Side-chain recognition between a minibinder and a DUF3240 protein

The starting design was a 69-residue minibinder that laid its first and third helices against a DUF3240 domain-containing protein from Pseudomonadota.

Target sequence: MTKRLDACLTLILPKGLEARILDKLLQHPEWVGPFNTHRVEGHGDPGGIESPREQVRGRAERVRIEILMDASHVAELLQELRSELPSPDVAWWLSPVLDSGALA

Starting binder sequence: SLPDDDERFQELFGLLMEGIPDKELIKKAIDLSRKRPVYARFFYSALLPYKNDPDAKEAMKALAEIAAQ

Co-folded model of the target and the binder:
């Protein structure tokens, strides 16, 4: 398969795992194009209620990583992430990307 | 509708990620890819670990053809 940037892989994860995820992405420039991160507030943890501290003091500290990448390698990347970070606290979903490019 | 196809895609892709796919699961992925070719490259990716299995190999060939259209 020829490399195309036709997938957006979105990950939601605890802040403490961010650096390990970003390091893995940098190891695969042949699969991964640009990616970005955002600090987000979690509301209703997919796995249930967060710790008592998060319930009392506010919101879960999460990072959203949006990864523009080659759809033909998404499963391989996910398997490597699972192997290194077998955590139920990392959520993911996929979106097809119809077209992408630099504006200039 | 388009949202239903995306939910089905996510479900099928997740199931393919969980283990060795059976023949029925592969067929569903191909059928969805014929309906929505944008999914073909994703399912191709999910079958790569099983490229030596005859059913997966045949499916990958079909998915690559769909993706080329």
């Amino acid at each position: 398969m020829t490399k195309r940037l036709d997938a957006c892989l979105t990950l939601i994860l605890p802040k403490g795992l961010e650096a390990r995820i970003l390091d893995k992405l940098l190891q695969h420039p042949e699969w991964v194009g640009p990616f970005n991160t955002h600090r987000v507030e979690g509301h209703g943890d997919p796995g249930g209620i967060e710790s008592p501290r998060e319930q009392v003091r506010g919101r879960a500290e999460r990072v959203r990583i949006e990864i523009l990448m080659d759809a033909s390698h998404v499963a391989e990347l996910l398997q490597e992430l699972r192997s290194e970070l077998p955590s139920p606290d990392v959520a993911w979903w996929l979106s097809p990307v119809l077209d992408s490019g630099a504006l200039a | 509708s388009l949202p239903d196809d995306d939910e089905r895609f996510q479900e099928l892709f997740g199931l393919l990620m969980e283990g060795i796919p059976d023949k029925e699961l592969i067929k569903k992925a191909i059928d969805l890819s014929r309906k929505r070719p944008v999914y073909a490259r994703f399912f191709y990716s999910a079958l790569l670990p099983y490229k030596n299995d005859p059913d997966a190999k045949e499916a990958m060939k079909a998915l690559a053809e769909i993706a080329a259209q």

Every structure and every change in binding described here was computed from predicted interfaces, and none was measured.

Binder helix 1 lay across a target helix running from Val74 to Arg82 and a strand bearing Trp92 and Leu94. Helix 3 met the target's Pro96, its N-terminal segment and the loop around Ala71. Each mutant was made from the best design so far, called the parent, and replaced it only if predicted to bind better.

1. F42M and S45L changed helix 3, where Phe42 had touched target Ala7, Ala71, Val74, Leu94 and Pro96, and Ser45 had hydrogen-bonded to the backbone of target Ala75. The mutant's predicted binding was judged worse than the parent's. It could not be placed reliably on the target, and the effects of losing the ring and the hydroxyl could not be separated.

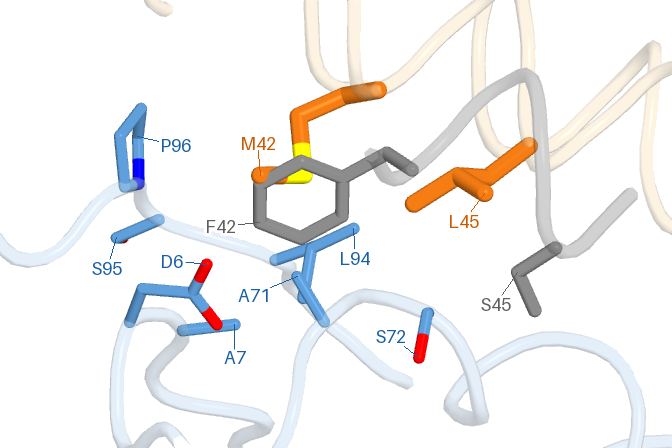
F42M and S45L near target Ala71, Ser72, Leu94 and Pro96, with old side chains gray, new ones orange and target residues blue. Dashes in these pictures mark polar contacts in a single prediction; the text follows the consensus of the predictions, so the two can differ.

2. R41H replaced a helix 3 arginine that formed salt bridges with target Asp6 and Asp70, despite the nearby positive charge of target Arg4. Relative to the parent, it made the predicted interaction weaker. No dependable arrangement emerged, but histidine, shorter and mostly uncharged, probably could not bridge the carboxylates.

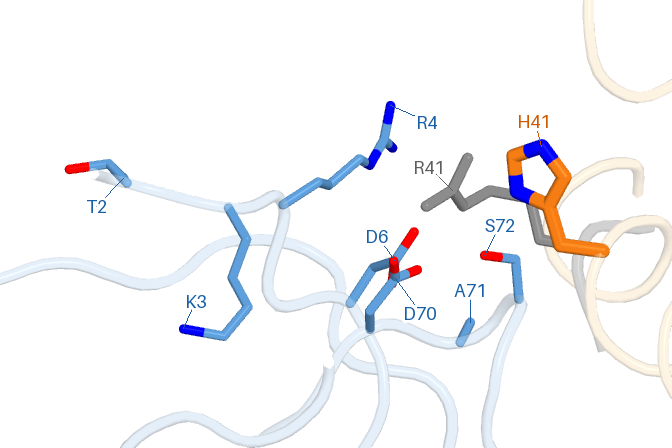
R41H with target Arg4, Asp6 and Asp70.

3. F42I altered only the ring lying between target Ala7, Ala71, Val74, Leu94 and Pro96. When it was introduced, the modelled complex was weaker. Its geometry was uncertain. Since isoleucine is also nonpolar, the site seemed to need the reach or flatness of phenylalanine.

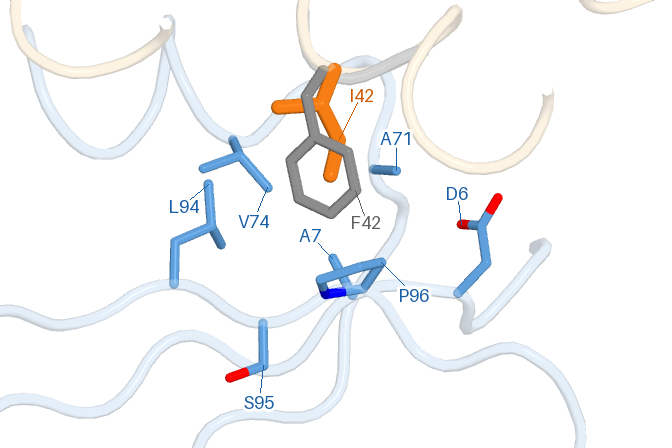
F42I among target Ala7, Ala71, Val74, Leu94 and Pro96.

4. F42Y added a hydroxyl to the same ring, while Y44A removed a binder side chain that rested on target Met1. Against the parent, computed binding was rated worse. The new contacts were unresolved, and either a hydroxyl in nonpolar surroundings or the lost methionine contact could have been responsible.

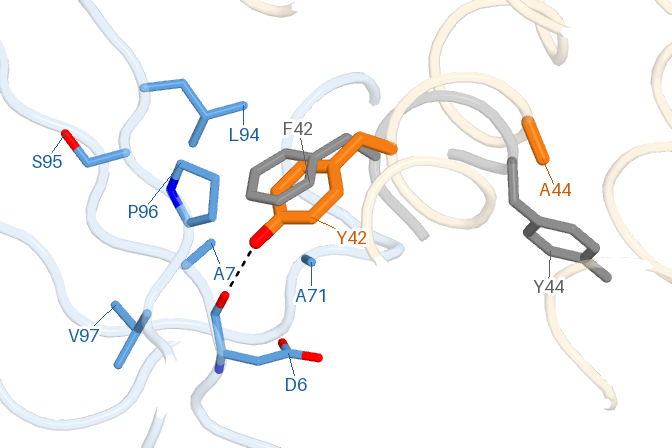
F42Y and Y44A with target Ala7, Ala71, Leu94 and Pro96.

5. F13V shortened the helix 1 residue that nestled among target Val74, Ala75, Leu78, Trp92 and Leu94. It weakened the predicted interaction relative to the parent. The binder's position was left in doubt, but valine was probably too small to span the target's helix and strand.

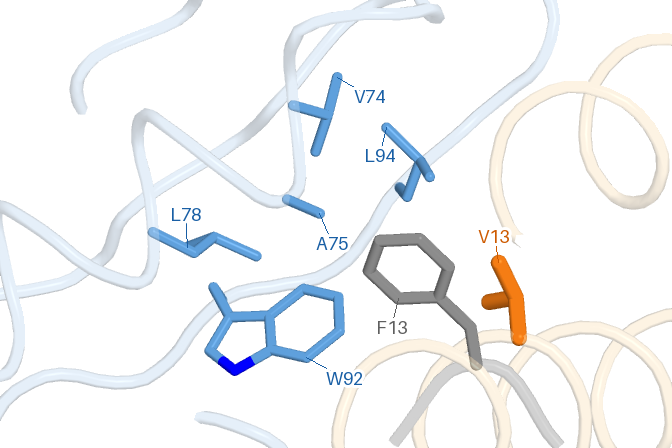
F13V among target Val74, Ala75, Leu78, Trp92 and Leu94.

6. S45W replaced the serine that lay against target Ser72 and His73 and bonded to the Ala75 backbone. With tryptophan there, the complex was predicted to be weaker. No trustworthy placement was found; an indole plausibly could not fit so close to the target's main chain.

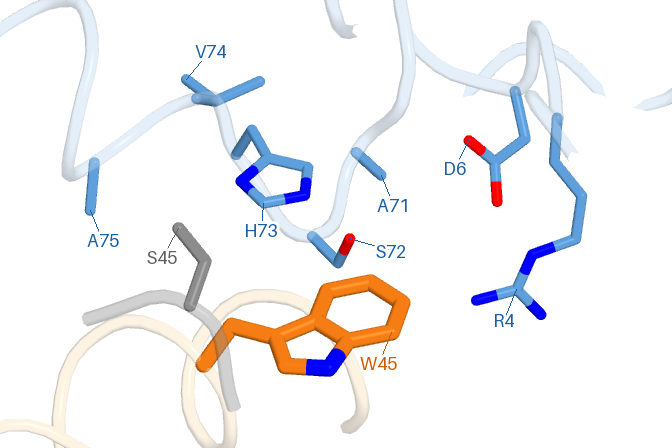
S45W beside target Ser72, His73 and Ala75.

7. D6E lengthened an acidic residue of binder helix 1 that had no persistent contact with the target. Compared with the parent, the mutant's predicted binding was judged better, and it became the new parent. Glu6 made no lasting contact either, so the contacts did not explain the gain.

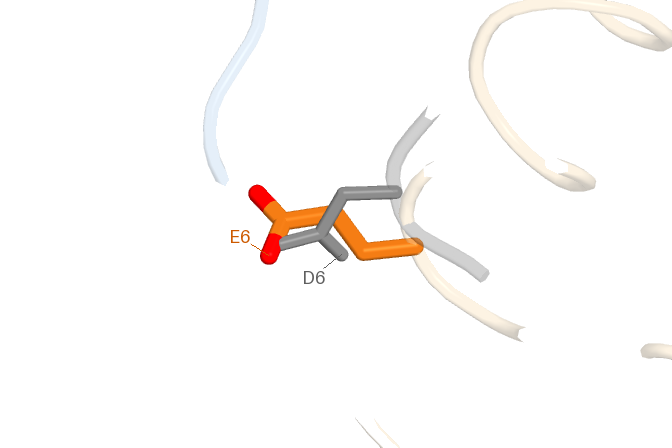
D6E, with no target residue near enough to be drawn.

8. F13Y added a hydroxyl to the ring that touched target Val74, Ala75, Leu78, Trp92 and Leu94. Relative to the parent, it made the modelled interaction weaker. Tyr13 hydrogen-bonded to the Ala75 backbone but lost the nonpolar contacts with Ala75 and Leu78, while binder Arg41 and Ser45 parted from target Ala71 and His73, respectively. The new bond apparently did not repay the disturbed packing.

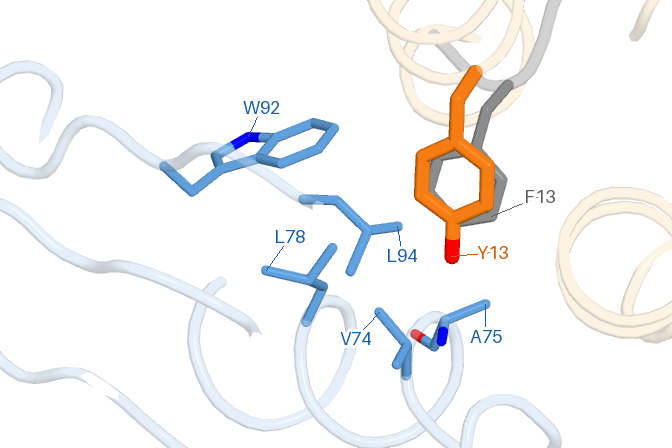
F13Y with target Val74, Ala75, Leu78, Trp92 and Leu94.

9. Q10I replaced a helix 1 glutamine that hydrogen-bonded to the backbone of target Leu94. When it was introduced, the predicted complex was far weaker. The mutant had no well-defined binding position. Isoleucine's side chain cannot form hydrogen bonds, which suggested that this polar link helped to locate the helix.

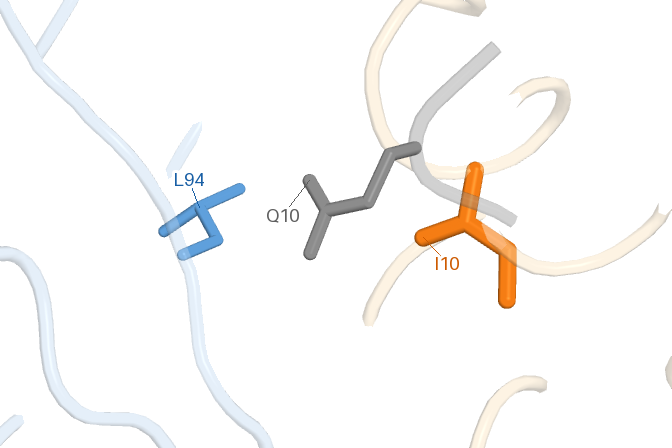
Q10I beside target Leu94, with the mutant laid onto the parent's pose.

10. F42Y was combined with L48E in helix 3. In this parent, Phe42 touched target Ala7, Ala71, Leu94 and Pro96, and Leu48 leaned on target Glu76. Predicted binding was judged far worse. No reliable structure resulted. Repulsion between the new glutamate and Glu76 may have compounded a poorly accommodated hydroxyl, although neither mutation was tested alone.

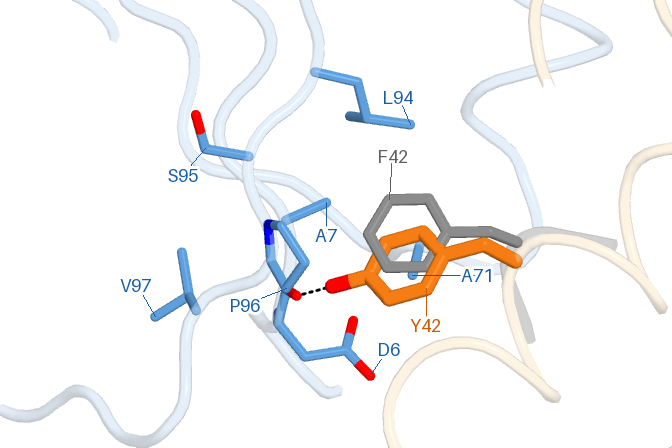
F42Y near target Ala7, Ala71, Leu94 and Pro96.

11. S45N changed a serine that now bonded to the backbone of target Ala71 and Ala75 and touched Ser72 and His73. It made the computed interaction weaker than the parent's. Its contacts could not be established, but even a modestly larger polar group seemed ill suited to this loop.

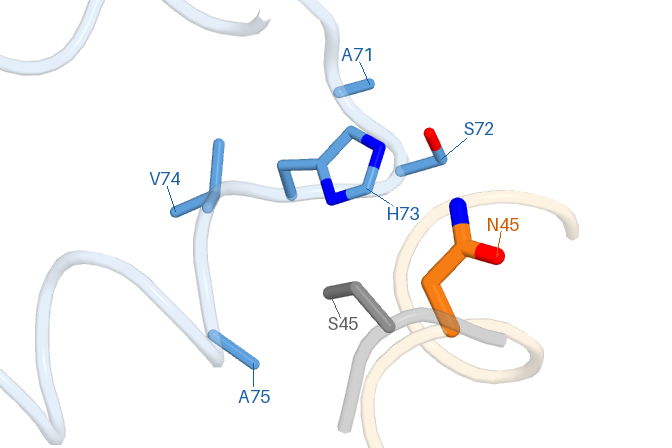
S45N beside target Ala71, Ser72, His73 and Ala75.

12. F13Y and R41A altered both the ring between the target's helix and strand and the arginine paired with target Asp6 and Asp70. With both introduced, the modelled complex was far weaker. Its arrangement was uncertain. F13Y alone had cost less, so removing the salt bridges probably added to the penalty.

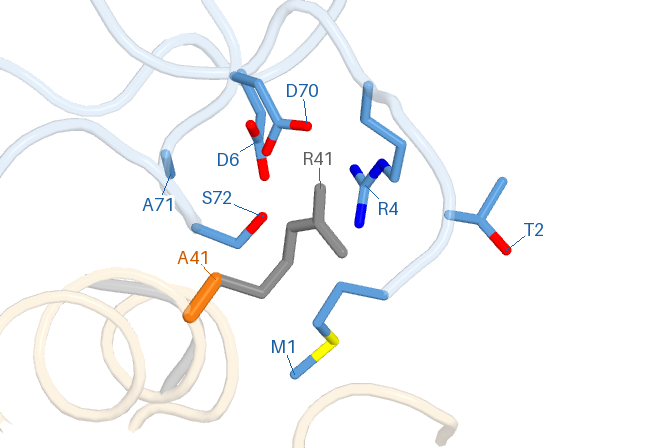
R41A near target Arg4, Asp6 and Asp70, with the mutant superimposed on the parent's pose.

13. Q10N shortened by one methylene the side chain bonded to the backbone of target Leu94. The mutant's predicted binding was judged far better, and it became the parent. Asn10 kept the bond and settled against target Trp93 and Leu94, while binder Glu6 gained hydrogen bonds to target Trp93 and Ser95. The shorter amide probably drew helix 1 toward the strand, outweighing contacts lost at target Leu78 and Ala71.

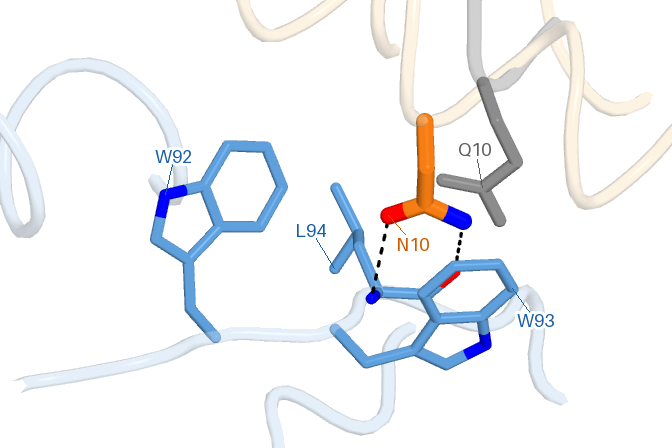
Q10N against target Trp92, Trp93 and Leu94.

14. P3S changed a binder proline with no regular target contact, and S45G removed a side chain that by then touched only target Ser72. Relative to the parent, the pair made the predicted interaction weaker. Ser3 remained uninvolved, and Gly45 merely grazed target Ser72 and Ala75. Binder Met17 gained contact with target Arg82, but Glu6 lost its hold on target Trp93 and its packing against Ser95, which may explain the decline.

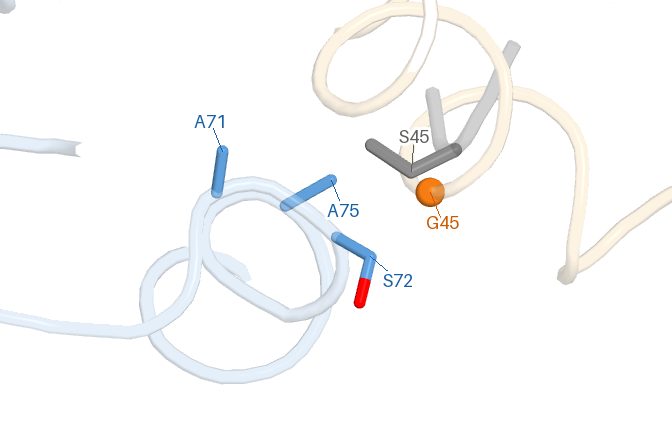
S45G near target Ala71, Ser72 and Ala75.

15. F9V and N10V replaced a binder ring that rested on target Leu94 and the amide bonded to that residue's backbone. When they were introduced, the computed complex was far weaker. It had no settled geometry. Loss of the hydrogen bond would fit the Q10I result, though the missing ring may also have mattered.

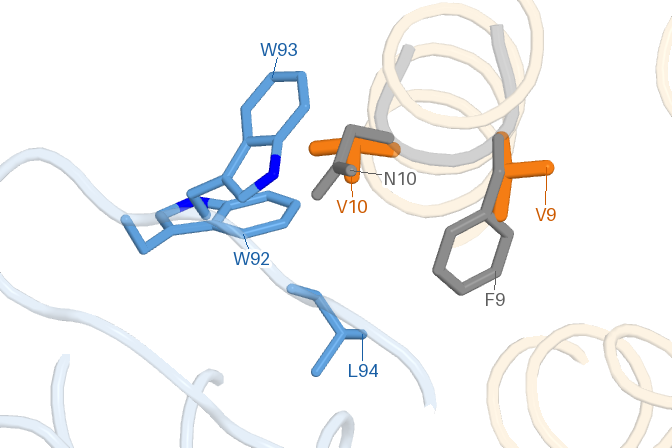
N10V and F9V near target Trp92, Trp93 and Leu94, with the mutant laid onto the parent's pose.

16. V38E changed a helix 3 valine that touched target Pro96, and S45G again removed the side chain beside target Ser72. Predicted binding was judged better than the parent's, and both mutations were kept. Glu38 still lay against Pro96, and Gly45 only brushed target Ser72 and Ala75. Binder Arg41 gained a hydrogen bond to Ser72, and Phe42 regained contact with target Val74. Helix 3 may have seated more favorably, but neither mutation could be credited alone.

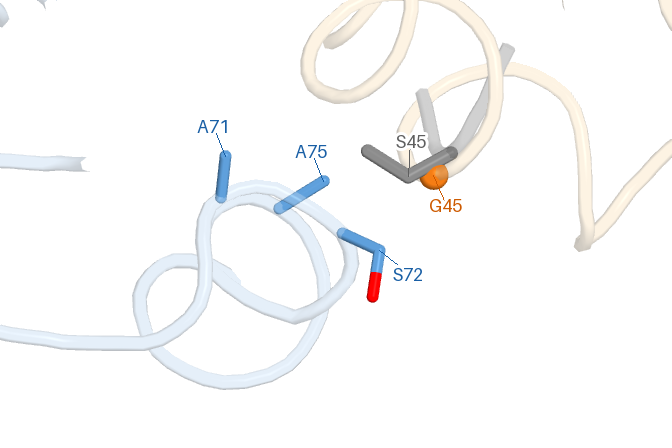
S45G with target Ala71, Ser72 and Ala75.

The best design carried D6E, Q10N, V38E and S45G. It was predicted to bind far better than the starting design, with a confidently modelled interface.

Final binder sequence: SLPDDEERFNELFGLLMEGIPDKELIKKAIDLSRKRPEYARFFYGALLPYKNDPDAKEAMKALAEIAAQ

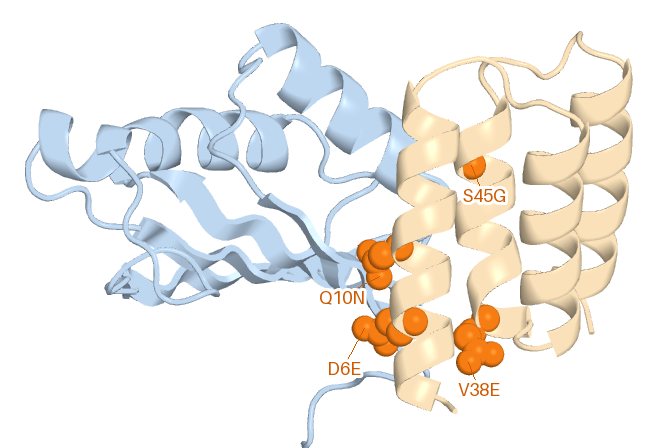
The final complex, with the target pale blue, the binder pale orange and the side chains changed from the start as orange spheres.

For this target, the predictions favored phenylalanine at binder positions 13 and 42, covering the nonpolar surface around target Val74 and Leu94. They favored a short amide at position 10 to bond with the Leu94 backbone, and arginine at 41 to pair with target Asp6 and Asp70. Glutamate was preferred at binder position 6, where it eventually reached target Trp93 and Ser95. Binder Phe9, Met17 and Tyr39 added packing but were never varied singly. Position 45 suited a small residue, either serine or, in company with Glu38, glycine. The predictions argued against aliphatic or hydroxylated replacements for the rings at 13 and 42, nonpolar branched residues at 10, loss of the charge at 41, added bulk at 45 and, less certainly, an acid facing target Glu76.